# Nanobody edits against ribosomal protein uL29

The surface this nanobody covers is mostly helical, mixing greasy side chains with polar and acidic ones. It belongs to large ribosomal subunit protein uL29 from a Candidatus Diapherotrites archaeon. Every structure and change in binding described here is computed, and none is measured.

Target sequence: MKINEIKAMSEQTLQEQVAIFKADLAREKALVAGGTRPDNPGKIKSVRKTIARLLTVLNAKKREEKIKKNKK

Starting nanobody: QVQLVESGGGLVQAGDSLRLSCAASGRTDSISIMGWFRQAPGKERERVASIPIRTGSTDYADSVKGRFTISRDNAKRTLYLQMNTLKPEDTAVYYCAAFAYDGNFYWGQGTQVTVSS

The two are predicted to dock like this:
């Protein structure tokens, strides 16, 4: 499962990767909207799935940080 | 598809320095972030250092901060890990890794680093 490798990234690194992949998604969507036939028909789905996985791990880390600050 | 090949591992004594290299080939334009991981016997693989390709914002595990330096040579498509002040606790198989825009991690074969006291 690739989720364990993603969990190893820091919160800062995860935020950067989310931004990078969202930009890549926007570029792919613009190519399709412009009438370009996709060379990789599954890429938009794959990039969306990756963004979702990154956000899941990022949000879990943010919850853990909030819990630690509220300890005691 | 990305291929990664590590080199530079070996047997050294505590306090020594060692430099690992990772040559990337194939679809290297598809890489978003590169990094080094390590796995000691009986332990889970852990992150050592990472460097995103576009930003260069290095990130280090606390256990290696101040001793290890990750760097990259764009022209040669090579990732480096300079390891200074090595300790027996640094003994592990070190893996080069890349996370690509296809959502996959790509791994090298690993290079053994052994630090004796």
């Amino acid at each position: 499962m690739k989720i364990n490798e993603i969990k190893a990234m820091s919160e800062q690194t995860l935020q950067e990767q989310v931004a990078i992949f969202k930009a890549d998604l926007a570029r792919e969507k613009a190519l399709v909207a412009g009438g370009t036939r996709p060379d990789n028909p599954g890429k938009i789905k794959s990039v969306r799935k990756t963004i979702a996985r990154l956000l899941t791990v990022l949000n879990a880390k943010k919850r853990e940080e909030k819990i630690k600050k509220n300890k005691k | 598809q990305v291929q990664l090949v590590e080199s530079g591992g070996g047997l050294v004594q505590a306090g020594d320095s060692l430099r690992l290299s990772c040559a990337a080939s194939g679809r290297t334009d598809s890489i978003s972030i590169m990094g080094w991981f390590r796995q000691a016997p009986g332990k889970e693989r852990e992150r050592v250092a990472s460097i995103p390709i576009r930003t260069g914002s290095t990130d280090y595990a606390d256990s290696v901060k101040g001793r290890f330096t990750i760097s990259r040579d764009n022209a040669k498509r090579t990732l480096y890990l300079q390891m200074n002040t090595l300790k027996p606790e640094d003994t592990a198989v070190y893996y080069c890794a890349a996370f690509a825009y296809d959502g996959n991690f790509y791994w090298g074969q690993g290079t053994q680093v052994t630090v004796s006291s």

Numbering runs sequentially along each chain and follows no antibody scheme. At the start, the binder's CDR3 loop lays Phe99, Tyr101 and Phe105 against a largely hydrophobic stretch that includes target Ile6, Met9, Ile20, Phe21 and Leu54. CDR1 meets target Gln17, and CDR2 hydrogen-bonds to target Ser10, Thr13 and Glu16. Each candidate is built on the current lead, the best design so far, and compared with it. All edits are in the binder.

## Tyrosine in place of Phe99, isoleucine in place of Ala100

The Tyr99/Ile100 candidate is predicted to be a much weaker binder than the current lead. In CDR3, Phe99 packs against target Met9, Phe21, Thr50 and Leu54, while Ala100 only grazes target Phe21. The candidate has no reliable pose. A hydroxyl in greasy surroundings or extra bulk next door could be responsible, and neither edit is kept.

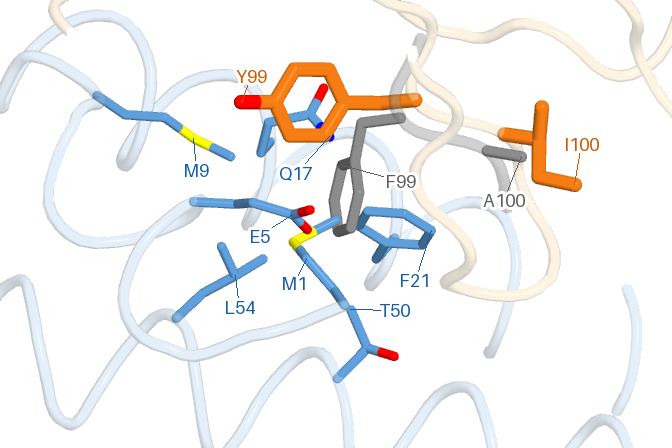
Tyr99 and Ile100 near target Met9, Phe21, Thr50 and Leu54, with old side chains gray, new ones orange and target residues blue. Dashes in these pictures mark polar contacts in a single prediction; only those that persist from model to model count as bonds in the text.

## Tyrosine in place of Ser32, glutamate in place of Ser50

Following these edits, predicted binding drops sharply, and no trustworthy complex forms. Ser32 in CDR1 hydrogen-bonds to target Gln17 and rests on target Phe21, and Ser50 in CDR2 brushes target Thr13. Both replacements are much larger than serine, so crowding is a plausible cause. The serines stay.

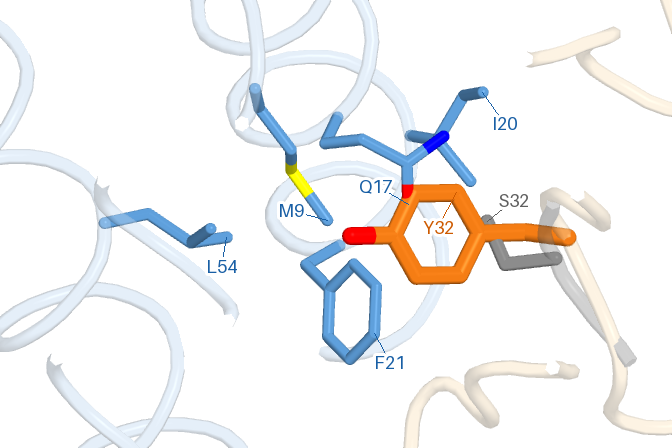
Tyr32, overlaid on the earlier pose, near target Gln17, Ile20 and Phe21.

## Phenylalanine in place of Tyr101, glycine in place of Phe105

Carrying Phe101 and Gly105, the modelled complex appears far less stable than the current lead, and its pose is uncertain. Tyr101 lies on target Ile20, Phe21 and Asp24, and Phe105 covers target Glu5, Ile6 and Met9. Losing a whole ring at 105 seems costlier than losing a hydroxyl at 101, though the effects are not separated. Both edits are dropped.

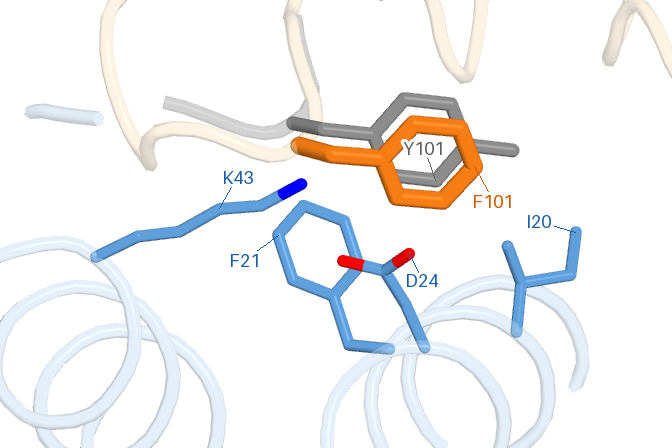
Phe101 beside target Ile20, Phe21 and Asp24.

## Alanine in place of Ile33, methionine in place of Tyr101

For Ala33 with Met101, the model expects binding to rise. Met101 keeps the tyrosine's contacts with target Ile20, Phe21 and Asp24, while Ala33 in CDR1 nearly gives up the isoleucine's packing on target Gln17. The backbones of binder Ser32 and Ser57 gain hydrogen bonds to target Gln17 and Gln12 respectively. Binder Arg54 reaches target Ile20, and binder Phe99 leaves target Thr50. Slimmer side chains may let the loops settle better. This candidate becomes the current lead.

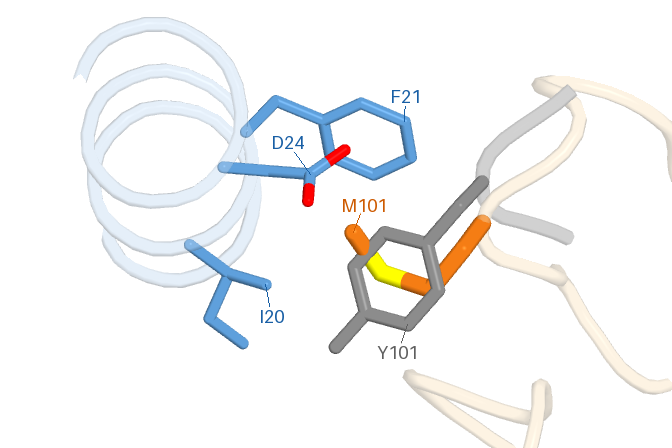
Met101 beside target Ile20, Phe21 and Asp24.

## Aspartate in place of Pro52, valine in place of Met101

These edits greatly decrease the binder's predicted affinity and leave no dependable pose. Pro52 in CDR2 packs on target Glu16, so aspartate would bring like charges together. Short, branched valine may also fail to span target Ile20, Phe21 and Asp24 as methionine does. Neither is kept.

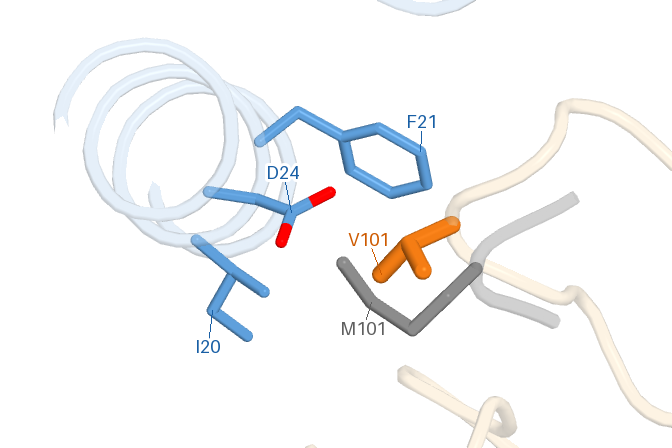
Val101, overlaid on the earlier pose, near target Ile20, Phe21 and Asp24.

## Leucine in place of Pro52, tyrosine in place of Phe99

Set against the current lead, the Leu52/Tyr99 candidate is a far weaker binder in the prediction. Pro52 rests on target Glu16, and Phe99 now sits among target Met9, Gln17, Phe21 and Leu54. Leucine offers the glutamate no polar partner, and tyrosine may sit less comfortably than phenylalanine. With no reliable pose to confirm either idea, the lead stands.

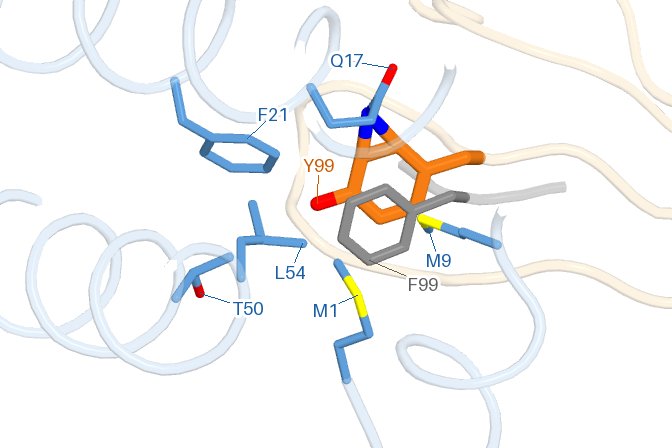
Tyr99 near target Met9, Gln17, Phe21 and Leu54.

## Asparagine in place of Asp59, tyrosine in place of Phe99

With Asn59 and Tyr99, computed binding is heavily reduced and the binder cannot be placed with confidence. Asp59 in CDR2 hydrogen-bonds to target Ser10, which asparagine could in principle also do. Suspicion therefore leans toward the recurring tyrosine, although the lost charge may matter too. Both edits are discarded.

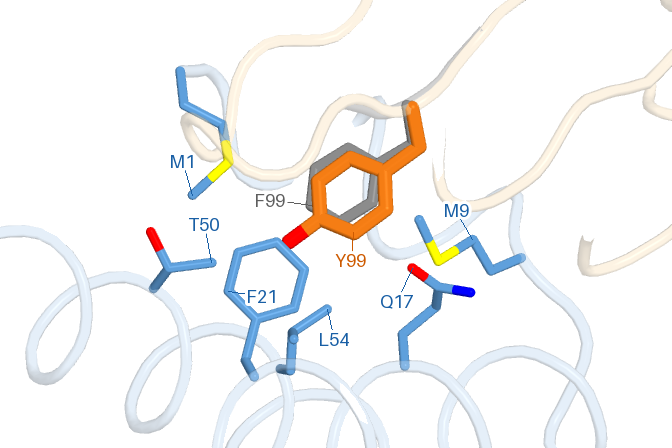
Tyr99, overlaid on the earlier pose, near target Met9, Gln17, Phe21 and Leu54.

## Asparagine in place of Ser57, leucine in place of Asn104

Carrying Asn57 and Leu104, the modelled complex appears about as stable as the current lead. Asn57 in CDR2 repeats the serine's hydrogen bonds, through its backbone to target Gln12 and its side chain to target Glu16. Leu104 in CDR3 packs on target Met1, which the asparagine only skims, but this contact at the chain's end brings no evident gain. The lead is unchanged.

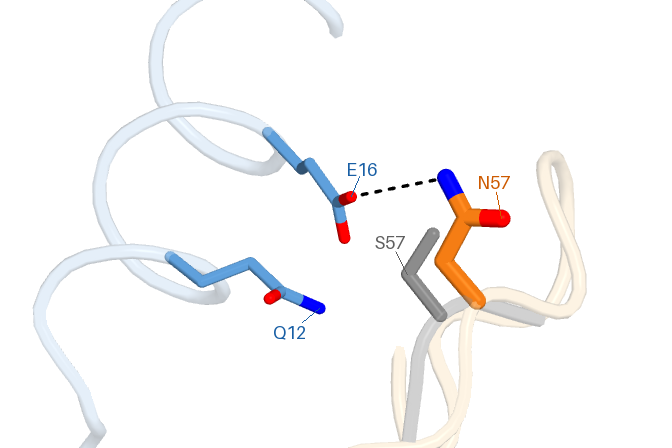
Asn57 beside target Gln12 and Glu16.

## Valine in place of Gly103, histidine in place of Phe105

For Val103 with His105, the model expects binding to fall steeply and finds no convincing pose. Gly103 in CDR3 lies lightly against target Met1, Phe21 and Thr50, where valine may crowd the surface or strain the loop. Histidine is a more polar cover than phenylalanine for target Ile6 and Met9. Neither edit survives.

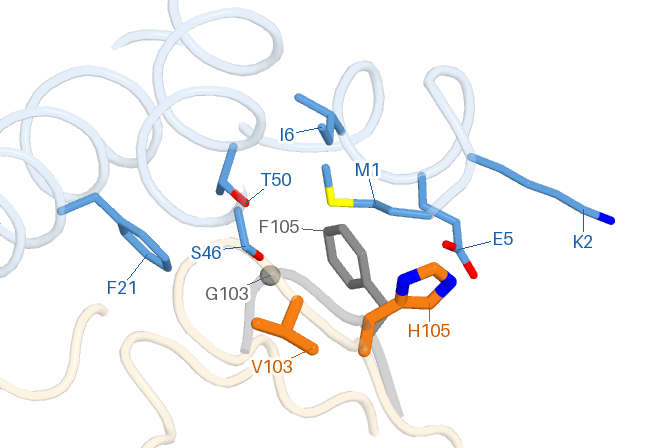
Val103 and His105, overlaid on the earlier pose, near target Met1, Glu5, Ile6 and Phe21.

## Alanine in place of Ile53, asparagine in place of Ser57

This pair of CDR2 edits increases the binder's predicted affinity. Position 53 makes no lasting target contact before or after. Asn57 keeps the backbone hydrogen bond to target Gln12 and now bonds target Glu16 through its backbone instead of its side chain, while binder Arg54 leaves target Ile20. These contacts do not explain the gain. Asn57 brought no benefit alongside Leu104, so Ala53 may help indirectly, through loop shape. Both edits enter the current lead.

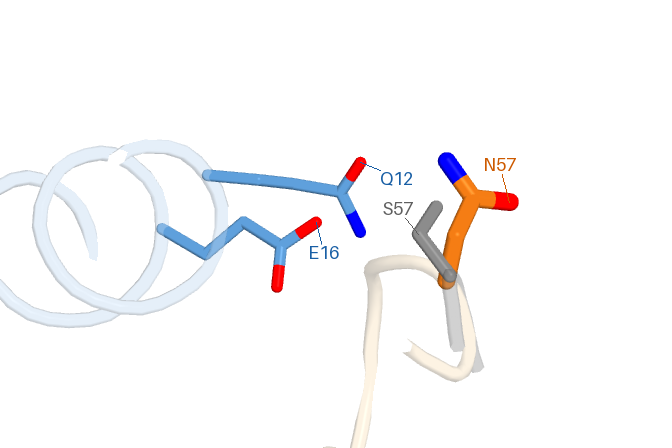
Asn57 with target Gln12 and Glu16.

## Serine in place of Arg54, tryptophan in place of Met101

The Ser54/Trp101 candidate is predicted to be a weaker binder than the current lead. Position 54 in CDR2 only brushes target Ile20 either way. Trp101 keeps target Phe21 but loses target Ile20 and Asp24, suggesting that the broad ring fits poorly. Binder Asn57 loses its backbone bond to target Gln12 and gains a side-chain bond to target Glu16, and binder Phe99 regains target Thr50. The edits are dropped.

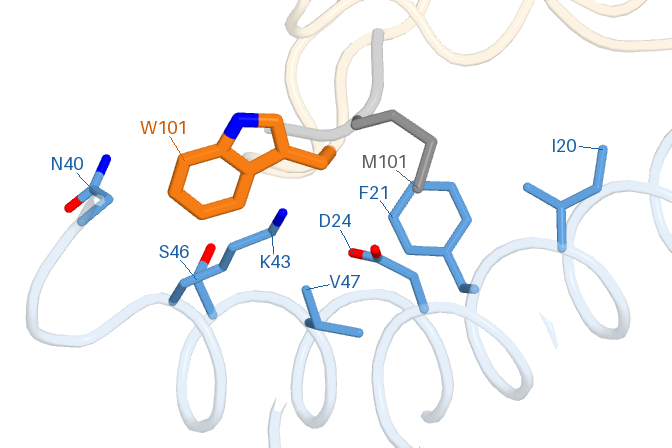
Trp101 near target Ile20, Phe21 and Asp24.

## Alanine in place of Ser32, tryptophan in place of Phe99

Following these edits, predicted binding is greatly reduced, with no reliable pose. Ser32 holds target Gln17 through both backbone and side chain, and alanine removes the hydroxyl. Tryptophan may be too large for the space among target Met9, Gln17, Phe21 and Leu54. The lead stands.

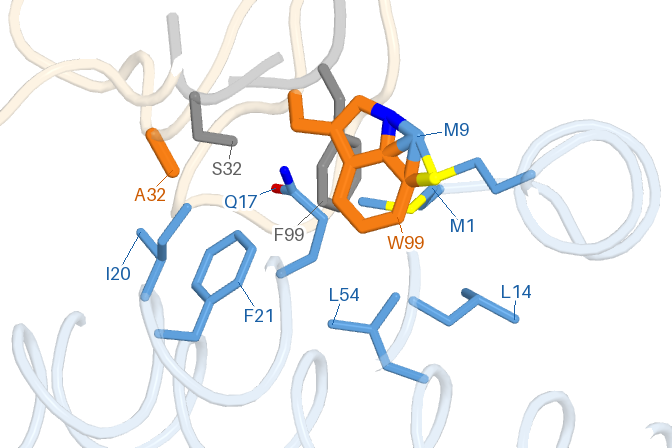
Trp99 and Ala32 near target Met9, Gln17, Phe21 and Leu54.

## Phenylalanine in place of Met101, tryptophan in place of Phe105

Carrying Phe101 and Trp105, the modelled complex appears much less stable than the current lead. Phe101 retains methionine's contacts with target Ile20, Phe21 and Asp24. Trp105 still packs on target Glu5 and Met9 and adds a hydrogen bond to that glutamate's backbone, but it loses target Ile6. Binder Phe99 picks up target Met1. Uncovering Ile6 may contribute, though so large a drop is hard to read from these contacts. Neither edit is kept.

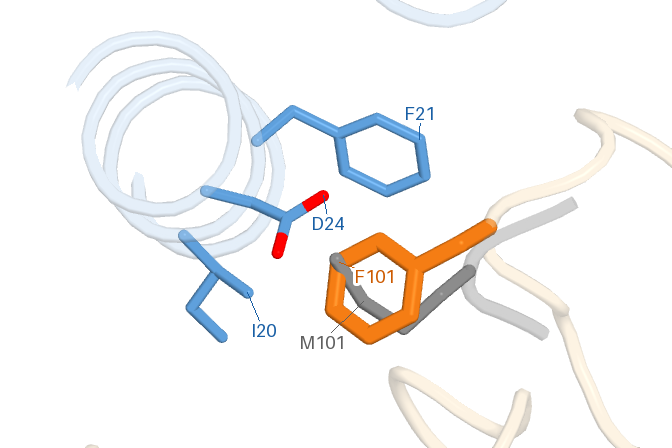
Phe101 against target Ile20, Phe21 and Asp24.

## Arginine in place of Gly56, threonine in place of Phe99

For Arg56 with Thr99, the model expects a large fall in binding, and the pose becomes uncertain. Gly56 in CDR2 just skirts target Glu16, which might seem to suit an arginine. Threonine, however, is probably too small and polar to replace the ring against target Met9, Phe21 and Leu54. Both edits are set aside.

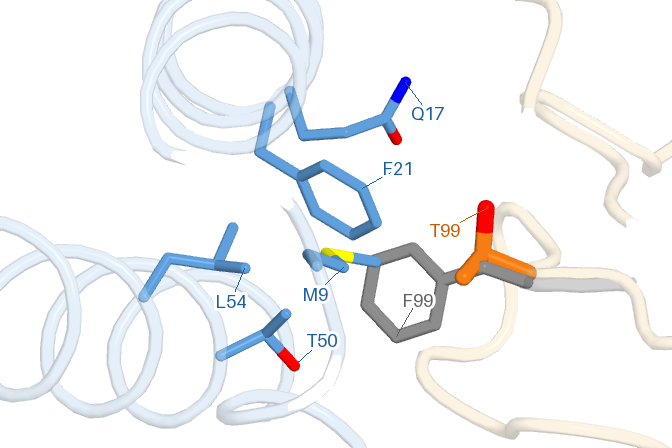
Thr99, overlaid on the earlier pose, near target Met9, Phe21 and Leu54.

## Leucine in place of Met101, tryptophan in place of Phe105

These edits sharply decrease the binder's predicted affinity. Leu101 keeps target Phe21 but misses target Ile20 and Asp24, and Trp105 again keeps target Glu5 and Met9 while missing Ile6. Binder Asn57 loses its backbone bond to target Gln12, and binder Phe99 parts from target Gln17. Thinner packing across CDR3 is a likely cause. The lead is unchanged.

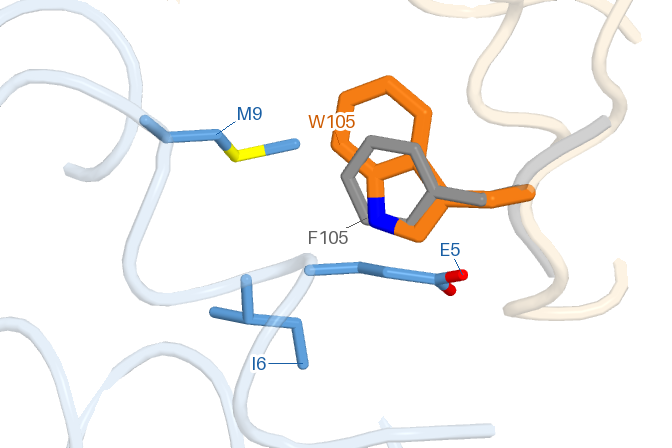
Trp105 near target Glu5, Ile6 and Met9.

## Tyrosine in place of Met101, isoleucine in place of Asp102

Against the current lead, the Tyr101/Ile102 candidate is expected to be a far weaker binder. The restored tyrosine packs on target Ile20 and Phe21 but loses Asp24. Position 102 in CDR3 only grazes target Ser46 and Thr50 either way, so isoleucine may sit exposed. Binder Asn57 trades its backbone bond to target Gln12 for a side-chain bond to target Glu16, while binder Ser32 and Asp59 regain target Phe21 and Thr13 respectively. These shifts hardly account for the size of the loss. Both edits are dropped.

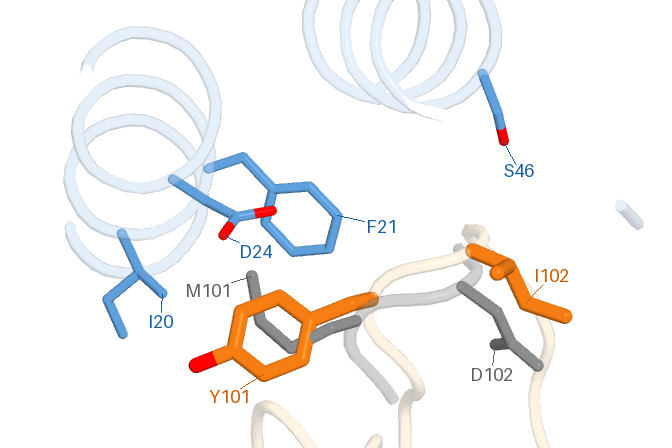
Tyr101 and Ile102 near target Ile20, Phe21, Asp24 and Ser46.

## Asparagine in place of Pro52, serine in place of Gly56

Following these CDR2 edits, predicted binding is enhanced. Pro52 and Gly56 each make only glancing contact with target Glu16 in the lead. Asn52 hydrogen-bonds to it, while Ser56 has no lasting target contact. Binder Asn57 exchanges its backbone bonds to target Gln12 and Glu16 for a side-chain bond to Glu16, and binder Ser32 and Arg54 both pack on target Ile20. Neutral amide donors plausibly suit the carboxylate better than the aspartate or leucine tried at 52, though Ser56 may also contribute. This candidate becomes the current lead.

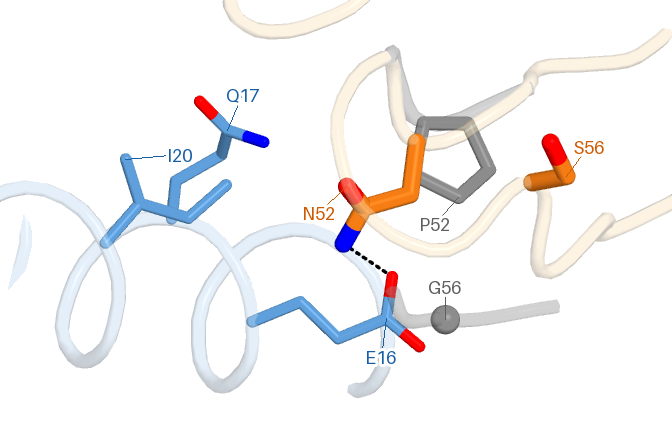
Asn52 and Ser56 near target Glu16, Gln17 and Ile20.

## Aspartate in place of Ser50, leucine in place of Phe105

Carrying Asp50 and Leu105, the modelled complex appears less stable than the current lead. Asp50 keeps the serine's hydrogen bond to target Thr13, packs against it and adds bonds to target Ser10, but binder Asp59 loses its own bond to Ser10 and its packing on target Gln12. Leu105 reaches only target Glu5, abandoning Ile6 and Met9. Binder Ser32 leaves target Ile20, while binder Ala33 and Arg47 meet target Gln17 and Met9 respectively. The lost hydrophobic cover probably outweighs the gains, and neither edit is kept.

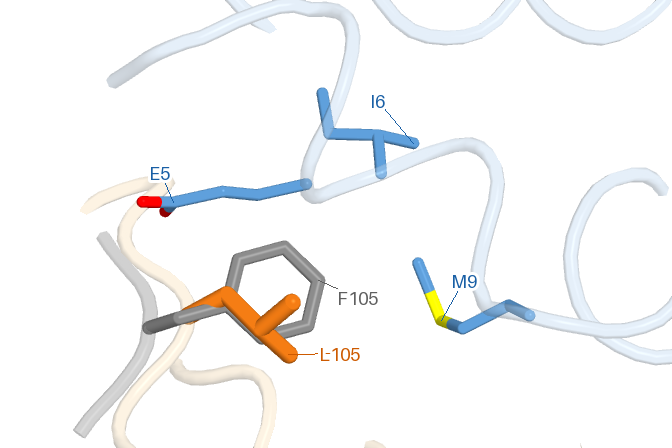
Leu105 near target Glu5, Ile6 and Met9.

## Glycine in place of Ser32, tyrosine in place of Phe99

For Gly32 with Tyr99, the model expects binding to fall a long way. Gly32 keeps the backbone bond to target Gln17 but loses the side-chain bond and the packing on target Ile20. Tyr99 does find a seat, holding target Met9, Phe21 and Leu54 while exchanging Gln17 for Ile6 and Thr50. Binder Ala33 bonds and packs with target Gln17, and binder Arg54 forms a salt bridge with target Asp24, but binder Met101 slips off target Ile20. Tyrosine can evidently fit, so the cost may lie in burying its hydroxyl or in losing the serine. The lead stands.

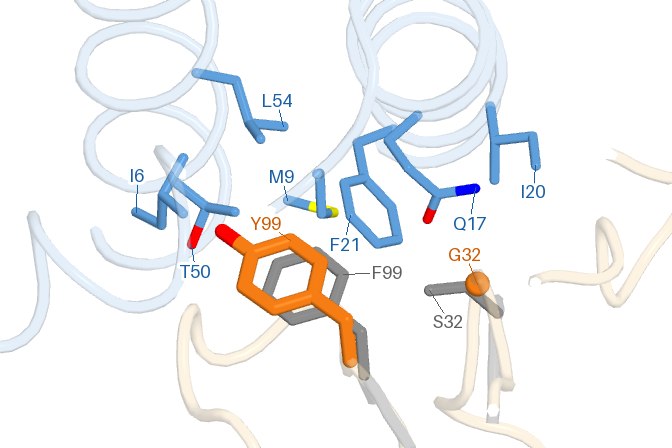
Tyr99 and Gly32 near target Met9, Gln17, Ile20, Phe21 and Leu54.

## The resulting design

The best design overall carries Ala33, Asn52, Ala53, Ser56, Asn57 and Met101. It is predicted to bind far better than the starting nanobody, with a confidently modelled interface.

Final nanobody: QVQLVESGGGLVQAGDSLRLSCAASGRTDSISAMGWFRQAPGKERERVASINARTSNTDYADSVKGRFTISRDNAKRTLYLQMNTLKPEDTAVYYCAAFAMDGNFYWGQGTQVTVSS

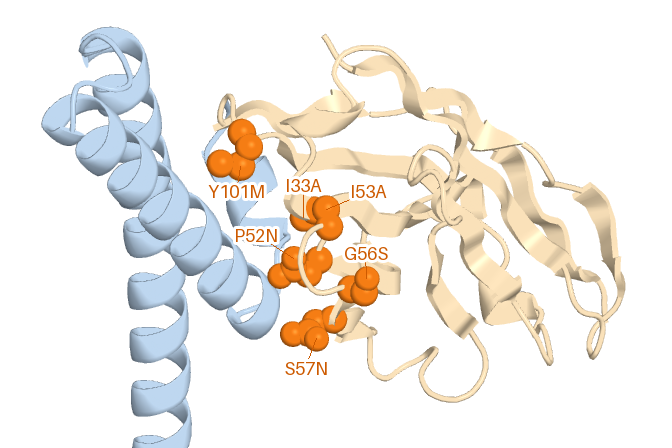
The whole final complex, with the target pale blue, the binder pale orange and side chains that differ from the start as orange spheres.

## What this target wants from a binder

The predictions favor a hydrophobic CDR3 of closely matched shape. Binder Phe99 sits among target Met9, Gln17, Phe21 and Leu54, and binder Phe105 covers target Glu5, Ile6 and Met9. Every candidate that replaces either ring scores below its lead. At binder position 101, flexible methionine spans target Ile20, Phe21 and Asp24. Alongside, binder framework residues Phe37 and Trp107 meet target Ala8 and Glu5 respectively.

Elsewhere the predictions favor compact polar side chains. Binder Ser32 bonds to target Gln17, binder Asn52 and Asn57 to target Glu16, binder Ser50 to target Thr13, and binder Asp59 to target Ser10. Alanine is accommodated at binder positions 33 and 53.

They argue against larger, smaller or more polar substitutes for the two CDR3 phenylalanines, branched or very broad side chains at binder position 101, removing the hydroxyl of binder Ser32, and placing an acid beside target Glu16. Because the edits come in pairs, each of these preferences is an inference from combined effects.